Biochemist: The target is a WLM domain-containing protein from Betaproteobacteria: MTLKDVKRLHDESTALETLLLEEDLAQIQIVCQTIADDIVSQIKSPRLKVQVLSVRPSDDWGELHGLYLPEEDGKPATIQVWMRTAKNKKVVAFKSFLRTLLHELCHHLDYEHFGFPETFHTEGFYSRESSLFKQIRL

The starting minibinder is: DEIELLFYIFMKIYEAALDKFEENDEYSEDQIDELEDAYEEFVESETAEDKLKIIIKFLKYLKNVKVNPFTKKNRKFV

The two are predicted to dock like this:
């Protein structure tokens, strides 16, 4: 899937990197929503909500990096990502954070753009995620 | 099939390594960059032989930075 205008997305991605260093949760939320909106607009996909939260949920087996919630019962489709690791409360590294955001967006695109009945982590799924990451990050 | 199995293996190692780096405040963004480069190299390679070579190279890298990706701790990406 090829984005036609990556210049604005590159600027938005650079802004995200800066905002993560500043640890500005409210502005990180805004830029993440802007990135998602820009991507779905360019490929004419349904919009979704992006929530950026503070500390990753965790249990004895690990930390939850991201979550996609499909549209259900009048609630819009939603991505959840977290700014900080659970164990050390450290701000997530930019590339890890961006890949997680795009990972959850790929679940949305599988359902709502490509019309797949399932969104398993296949070769095709990771190829789409890698393609978006490369186009946006440069 | 063989390619899908190699994806599963690589992604398990990658996820475990990422968790280990993120658990340790002493690891740098350069180490995260190395993980992301390995991910992209793996996805971009076309043959099972090349993908296996990338897995082996990645494991050698992890050994050199003293990360053991074979712990029983599991991570979830949704």
């Amino acid at each position: 899937m090829t984005l036609k205008d990556v210049k604005r997305l590159h600027d938005e991605s650079t802004a995200l990197e800066t905002l993560l260093l500043e640890e500005d949760l409210a502005q990180i939320q805004i830029v993440c929503q802007t990135i998602a909106d820009d991507i779905v607009s360019q490929i004419k996909s349904p919009r979704l909500k992006v929530q950026v939260l503070s500390v990753r949920p965790s249990d004895d087996w690990g930390e939850l990096h991201g979550l996609y919630l499909p549209e259900e019962d009048g609630k819009p489709a939603t991505i959840q990502v977290w700014m900080r690791t659970a164990k050390n409360k450290k701000v997530v590294a930019f590339k890890s954070f961006l890949r997680t955001l795009l990972h959850e967006l790929c679940h949305h695109l599988d359902y709502e753009h490509f019309g797949f009945p399932e969104t398993f982590h296949t070769e095709g799924f990771y190829s789409r995620e890698s393609s978006l990451f490369k186009q946006i990050r440069l | 099939d063989e390619i899908e199995l190699l994806f599963y293996i690589f992604m398990k190692i990658y996820e475990a390594a990422l968790d280990k780096f993120e658990e340790n405040d002493e690891y740098s963004e350069d180490q995260i960059d190395e993980l992301e480069d390995a991910y992209e190299e793996f996805v971009e390679s076309e043959t099972a032989e090349d993908k296996l070579k990338i897995i082996i190279k990645f494991l050698k890298y992890l050994k050199n930075v003293k990360v053991n990706p074979f712990t029983k701790k599991n991570r979830k990406f949704v």

Structural biologist: All structures and outcomes here are computed predictions, not measurements.

Biochemist: Does the binder combination p.Asp25Glu, p.Glu36Lys, p.Glu40Ala and p.Phe77Glu reduce affinity for the target?

Structural biologist: Yes, predicted affinity falls sharply, so the starting design remains the parent, the one we build on. Its Glu36 and Glu40, on helix 2, both form salt bridges with target Arg99. Reversing one charge and removing the other could be costly, but the variant cannot be placed reliably, and no mutation can be singled out.

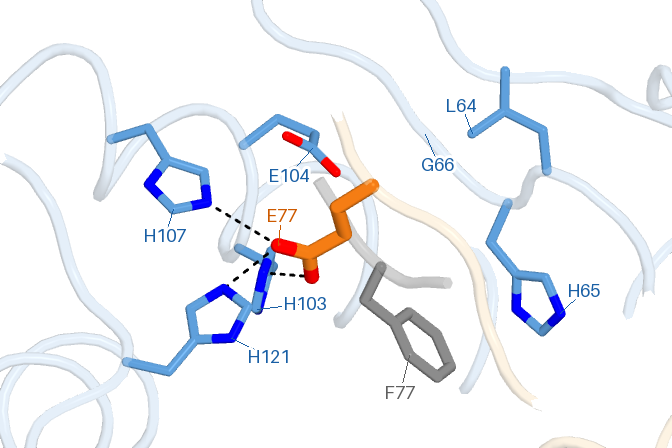
The p.Phe77Glu site, with the old side chain gray, the new one orange, and target residues including His65 and His103 blue. Dashes in these pictures mark polar contacts in a single prediction; some don't hold up in repeat predictions, and the text doesn't count them.

Biochemist: Can p.Glu22Leu be regarded as beneficial for engaging the target?

Structural biologist: No, it is predicted to be very detrimental, and the parent stays. Binder Glu22, on helix 1, forms a salt bridge with target Arg56, hydrogen-bonds to Ser96 and rests against Thr85. Leucine can make neither polar interaction, which may explain why no convincing bound arrangement emerges.

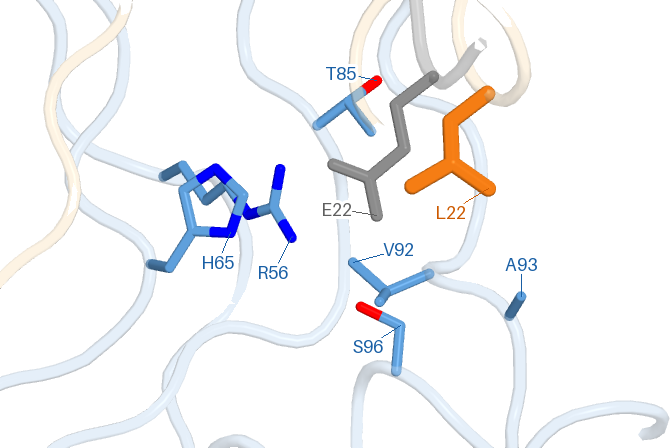
The p.Glu22Leu site with target Arg56, Thr85 and Ser96.

Biochemist: Is p.Glu40Asp likely to strengthen binding?

Structural biologist: Yes, binding is predicted to improve, and this becomes the parent. The shorter acid keeps the salt bridge to target Arg99 and the hydrogen bond to Ser130, and now lies against Phe133. Binder Val43 also gains contact with target Tyr126, so helix 2 may sit more snugly.

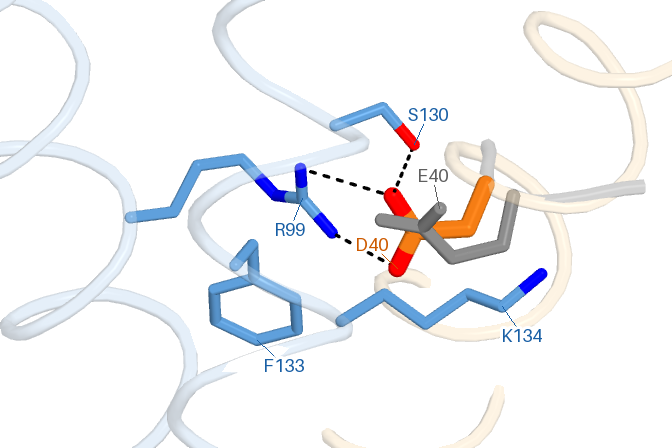
The p.Glu40Asp site with target Arg99, Ser130 and Phe133.

Biochemist: Compare the variant carrying p.Glu36Asp, p.Asp40Ile, p.Lys76His and p.Phe77Trp with the parent: which binds more tightly?

Structural biologist: The parent, by a wide predicted margin, so we keep it. Binder Asp36 still pairs with target Arg99 and adds Arg137, but Ile40 gives up the polar bonds to target Arg99 and Ser130 and just leans on Lys134. Neither new loop residue makes lasting contact. Losing the acid is a plausible cause, though this round doesn't isolate it.

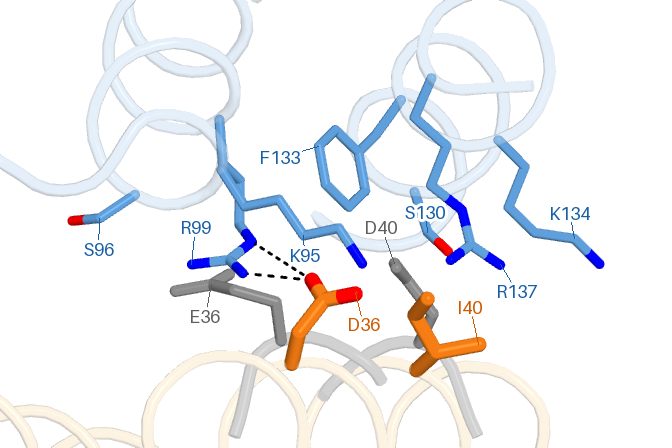
The p.Asp40Ile and p.Glu36Asp sites with target Arg99, Lys134 and Arg137.

Biochemist: How would you describe the impact of p.Phe7Tyr, p.Tyr14Lys, p.Glu23Asp and p.Asp25Pro on binding?

Structural biologist: Positive, according to the prediction, and all four enter the parent. In the binder's loop, Pro25 gains a backbone hydrogen bond with target Lys90, perhaps because proline restrains the chain. Binder Tyr7 keeps the contacts with target Glu123 and Tyr126. However, binder Asp23 loses a salt bridge to target Lys87, and binder Lys14 sits near the target's similarly charged Arg99, so the credit belongs only to the set.

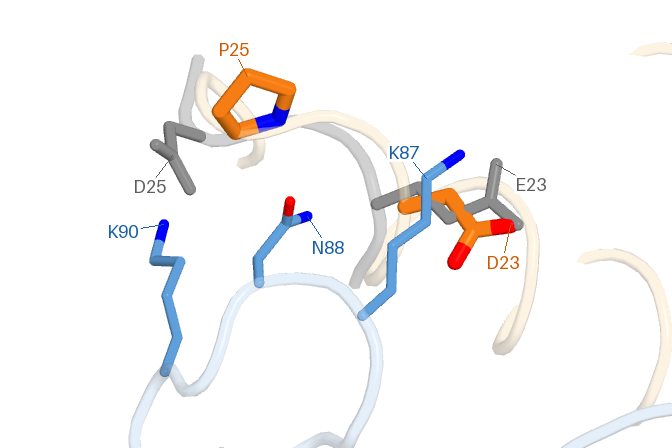
The p.Glu23Asp and p.Asp25Pro sites with target Lys87, Asn88 and Lys90.

Biochemist: Does p.Glu15Tyr confer improved recognition of the target?

Structural biologist: No, predicted recognition is essentially unaffected, and the parent stays. Binder Glu15, on helix 1, has no stable partner on the target, and tyrosine only grazes target Arg99. The position seems too peripheral for the ring to contribute.

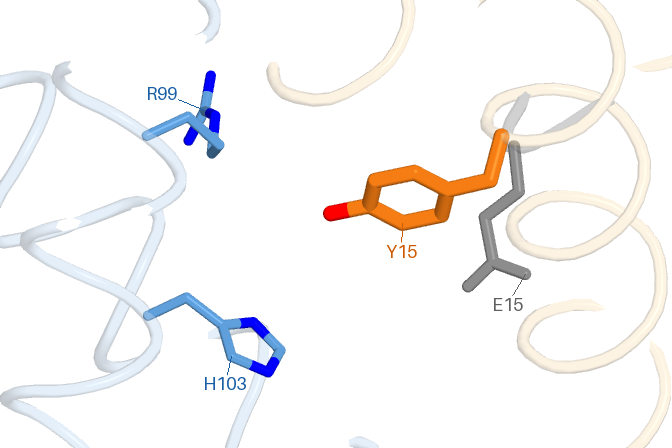
The p.Glu15Tyr site with target Arg99 and His103.

Biochemist: Does p.Glu44Asp reduce the binder's affinity?

Structural biologist: Yes, modelled affinity drops steeply, so we keep Glu44. This helix 2 residue both lies against target Lys134 and pairs with its charge. Aspartate keeps only the salt bridge, and farther away binder Pro25 loses its bond to target Lys90. Glutamate's extra reach may let both regions engage at once.

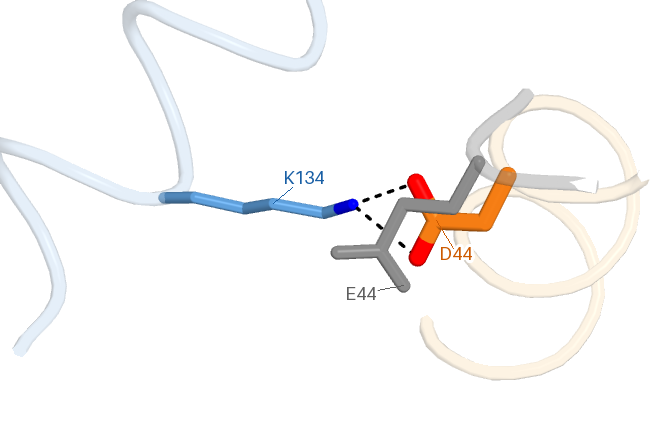
The p.Glu44Asp site with target Lys134.

Biochemist: Can p.Leu18Asn, p.Tyr27Ala, p.Ile32Val and p.Asp33Leu together be regarded as beneficial?

Structural biologist: No, they are predicted to be highly detrimental and are dropped. In the parent, those four residues rest against target His65, Lys90, Ala93 and Lys95, respectively. Each contact fades or disappears. Thinner packing across both helices and the connecting loop probably matters, but I cannot apportion the loss.

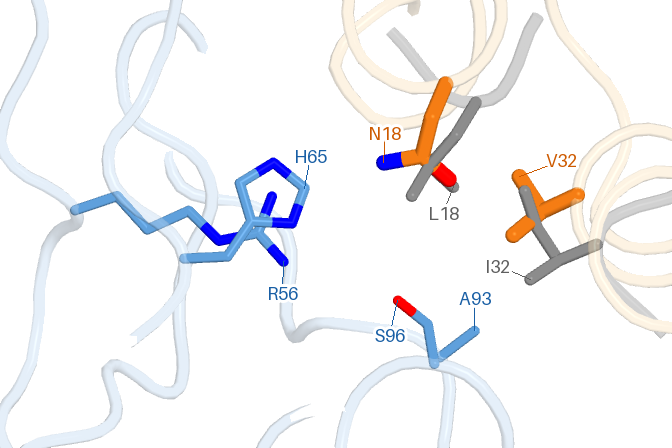
The p.Leu18Asn and p.Ile32Val sites with target His65, Ala93 and Ser96.

Biochemist: Are p.Ile3Asn, p.Glu22Val, p.Tyr27Trp and p.Tyr39Gln likely to strengthen binding?

Structural biologist: No, they are expected to weaken it, so the parent stands. Binder Val22 cannot pair with target Arg56, and binder Asn3 hardly reaches target Glu123. Binder Gln39 still bonds to target Glu129 but loses the ring's contacts with Tyr126 and Ser130. Binder Trp27 adds interactions with target Lys90 and Ala93, which might offset some of the cost.

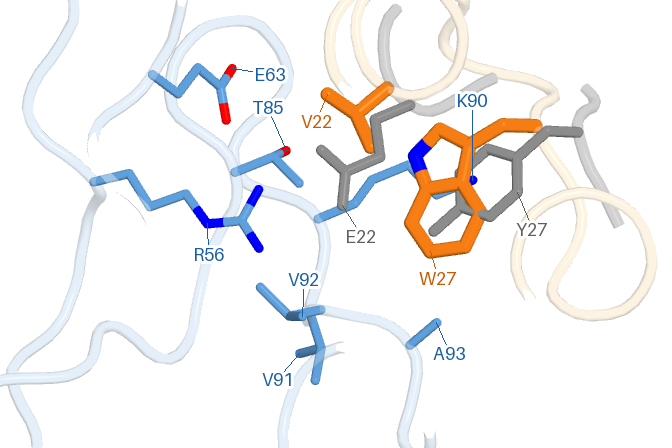
The p.Glu22Val and p.Tyr27Trp sites with target Arg56, Lys90 and Ala93.

Biochemist: Which binds more tightly, the p.Asp40Gln variant or the parent?

Structural biologist: The parent is predicted to, and it stays. Glutamine replaces the salt bridge to target Arg99 with a hydrogen bond, while neighbouring binder Tyr39 loses packing against target Tyr126 and Ser130. Since aspartate also outperforms glutamate here, both charge and short length appear useful.

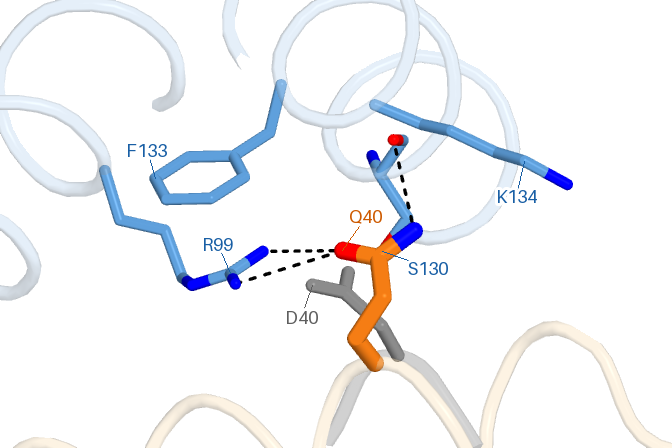
The p.Asp40Gln site with target Arg99, Ser130 and Lys134.

Biochemist: How would you describe the impact of p.Glu22Asn?

Structural biologist: Strongly negative in the prediction, so Glu22 stays. Asparagine still touches target Thr85 and bonds to the backbone of Ala93, but the Arg56 salt bridge is gone and the binder shifts. Polarity alone apparently cannot replace the charge, which leucine and valine also lack.

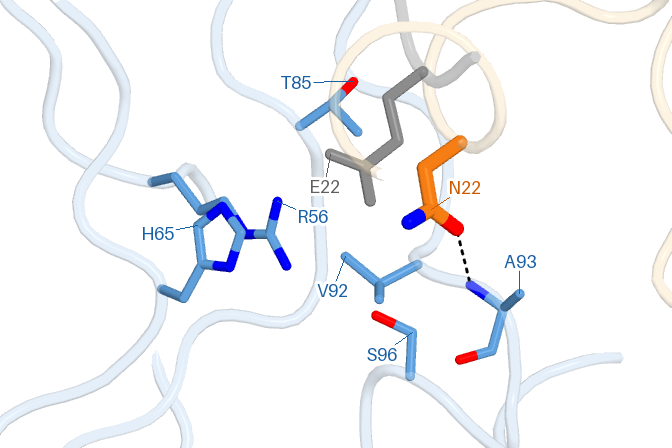
The p.Glu22Asn site with target Arg56, Thr85 and Ala93.

Biochemist: Does p.Tyr7Trp confer improved recognition?

Structural biologist: No, predicted recognition worsens, and we keep tyrosine. Either ring on helix 1 lies against target Glu123 and Tyr126, so the local contacts don't explain the result. Elsewhere the changes are mixed: binder Glu29 loses its packing with target Ala93, while binder Asp33 gains a salt bridge to target Lys95.

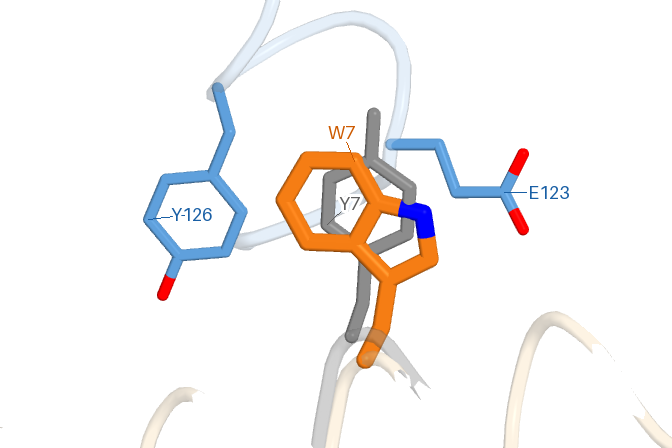
The p.Tyr7Trp site with target Glu123 and Tyr126.

Biochemist: Do p.Pro25Glu, p.Glu29Gln, p.Glu36Tyr and p.Tyr39Trp reduce affinity?

Structural biologist: Yes, computed affinity decreases greatly, and none is kept. Binder Tyr36 touches target Arg99 but cannot form the salt bridge. Binder Trp39 retains only packing with target Tyr126, losing tyrosine's hydrogen bonds. Binder positions 25 and 29 also lose their bonds to target Lys90 and Phe94. Added bulk seems a poor substitute for this polar network, though the effects are entangled.

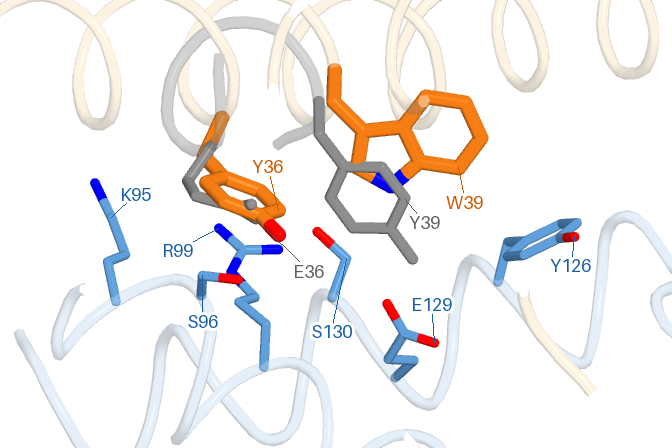
The p.Glu36Tyr and p.Tyr39Trp sites with target Arg99, Tyr126 and Glu129.

Biochemist: Can p.Asn24Ala, p.Tyr39His, p.Ile54Val and p.Lys76Ile be regarded as beneficial?

Structural biologist: No, this round is predicted to be detrimental, leaving the parent unchanged. Binder His39 touches target Arg99 but no longer engages Tyr126, Glu129 or Ser130. Binder Ala24 only brushes the target, and Val54, on helix 3, makes no lasting contact. Binder Ile76 gains packing and a backbone hydrogen bond with target His65, but the losses at position 39 may outweigh them.

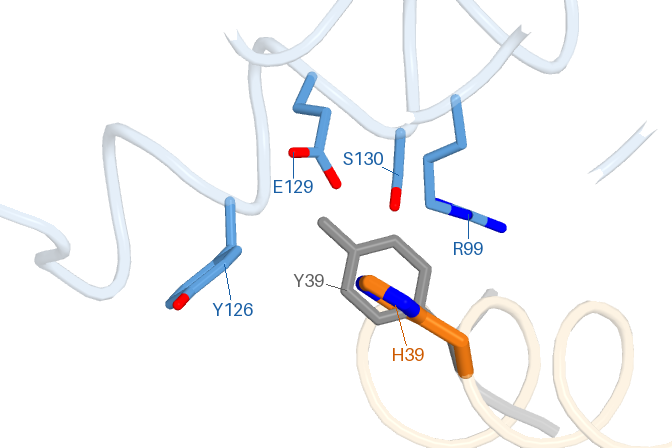
The p.Tyr39His site with target Arg99, Tyr126, Glu129 and Ser130.

Biochemist: Is p.Asp23Ser likely to strengthen binding?

Structural biologist: No, it is predicted to be roughly neutral, so Asp23 stays. At this end of helix 1, serine preserves the contact with target Lys87 and the hydrogen bond to Asn88. That bond uses the binder's backbone, which may explain the tolerance.

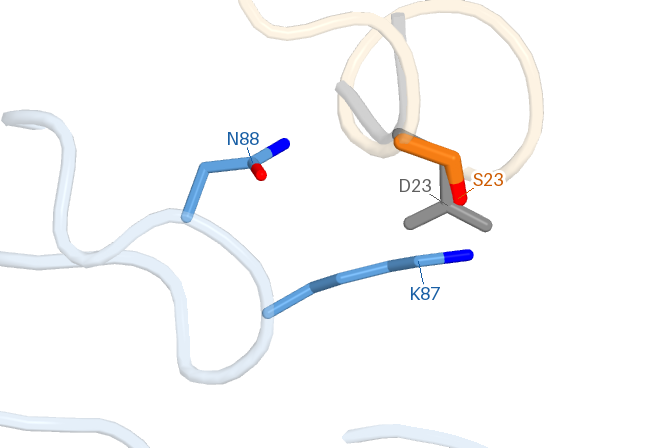
The p.Asp23Ser site with target Lys87 and Asn88.

Biochemist: Compare p.Ile32Thr with the parent: which binds more tightly?

Structural biologist: The parent, by a large predicted margin, so it is retained. Both side chains reach from helix 2 to target Ala93, so that contact alone doesn't explain the gap. Smaller, more polar threonine may cover the alanine less well. Farther along, binder Asp40 and Val43 lose packing with target Lys134 and Tyr126, respectively.

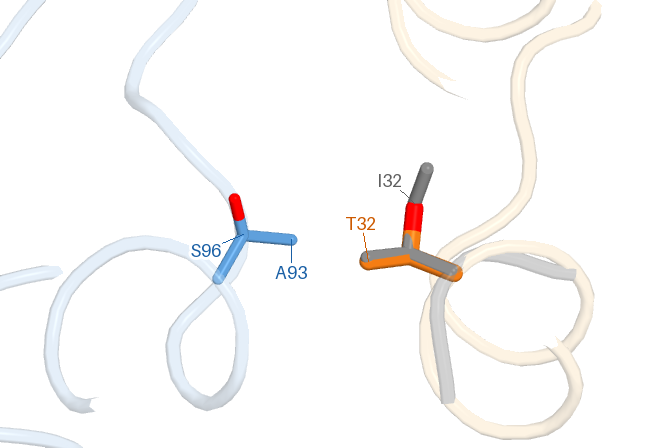
The p.Ile32Thr site with target Ala93 and Ser96.

Biochemist: Which design is best overall?

Structural biologist: The one combining p.Glu40Asp with p.Phe7Tyr, p.Tyr14Lys, p.Glu23Asp and p.Asp25Pro. It is predicted to bind far better than the start, with a confidently modelled interface: DEIELLYYIFMKIKEAALDKFEDNPEYSEDQIDELEDAYDEFVESETAEDKLKIIIKFLKYLKNVKVNPFTKKNRKFV

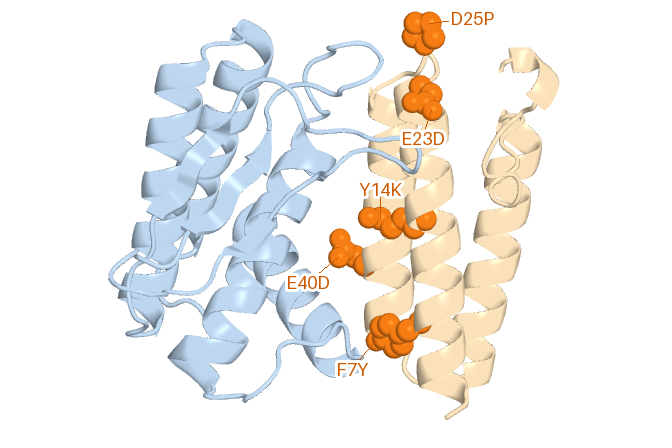
The final complex, with the target pale blue, the binder pale orange, and side chains that differ from the start as orange spheres.

Biochemist: What does this target want from a binder?

Structural biologist: The predictions favor acids of suitable length facing its basic residues: binder Glu22 at target Arg56, binder Asp40 at target Arg99, and binder Glu44 at target Lys134. They also favor hydrophobic Ile32 against target Ala93, and a single aromatic ring at binder position 7 beside target Glu123 and Tyr126.

Binder Glu36 at target Arg99, binder Tyr39 spanning target Tyr126 and Glu129, and binder Pro25 near target Lys90 also look valuable, though that evidence comes from combined mutations. Binder positions 15 and 23 appear more forgiving.

The predictions argue against removing the charge at binder positions 22 or 40, shortening Glu44, making position 32 smaller and polar, or enlarging position 7 to tryptophan. They favor choosing length site by site, since the same glutamate-to-aspartate change helps at 40 and costs heavily at 44.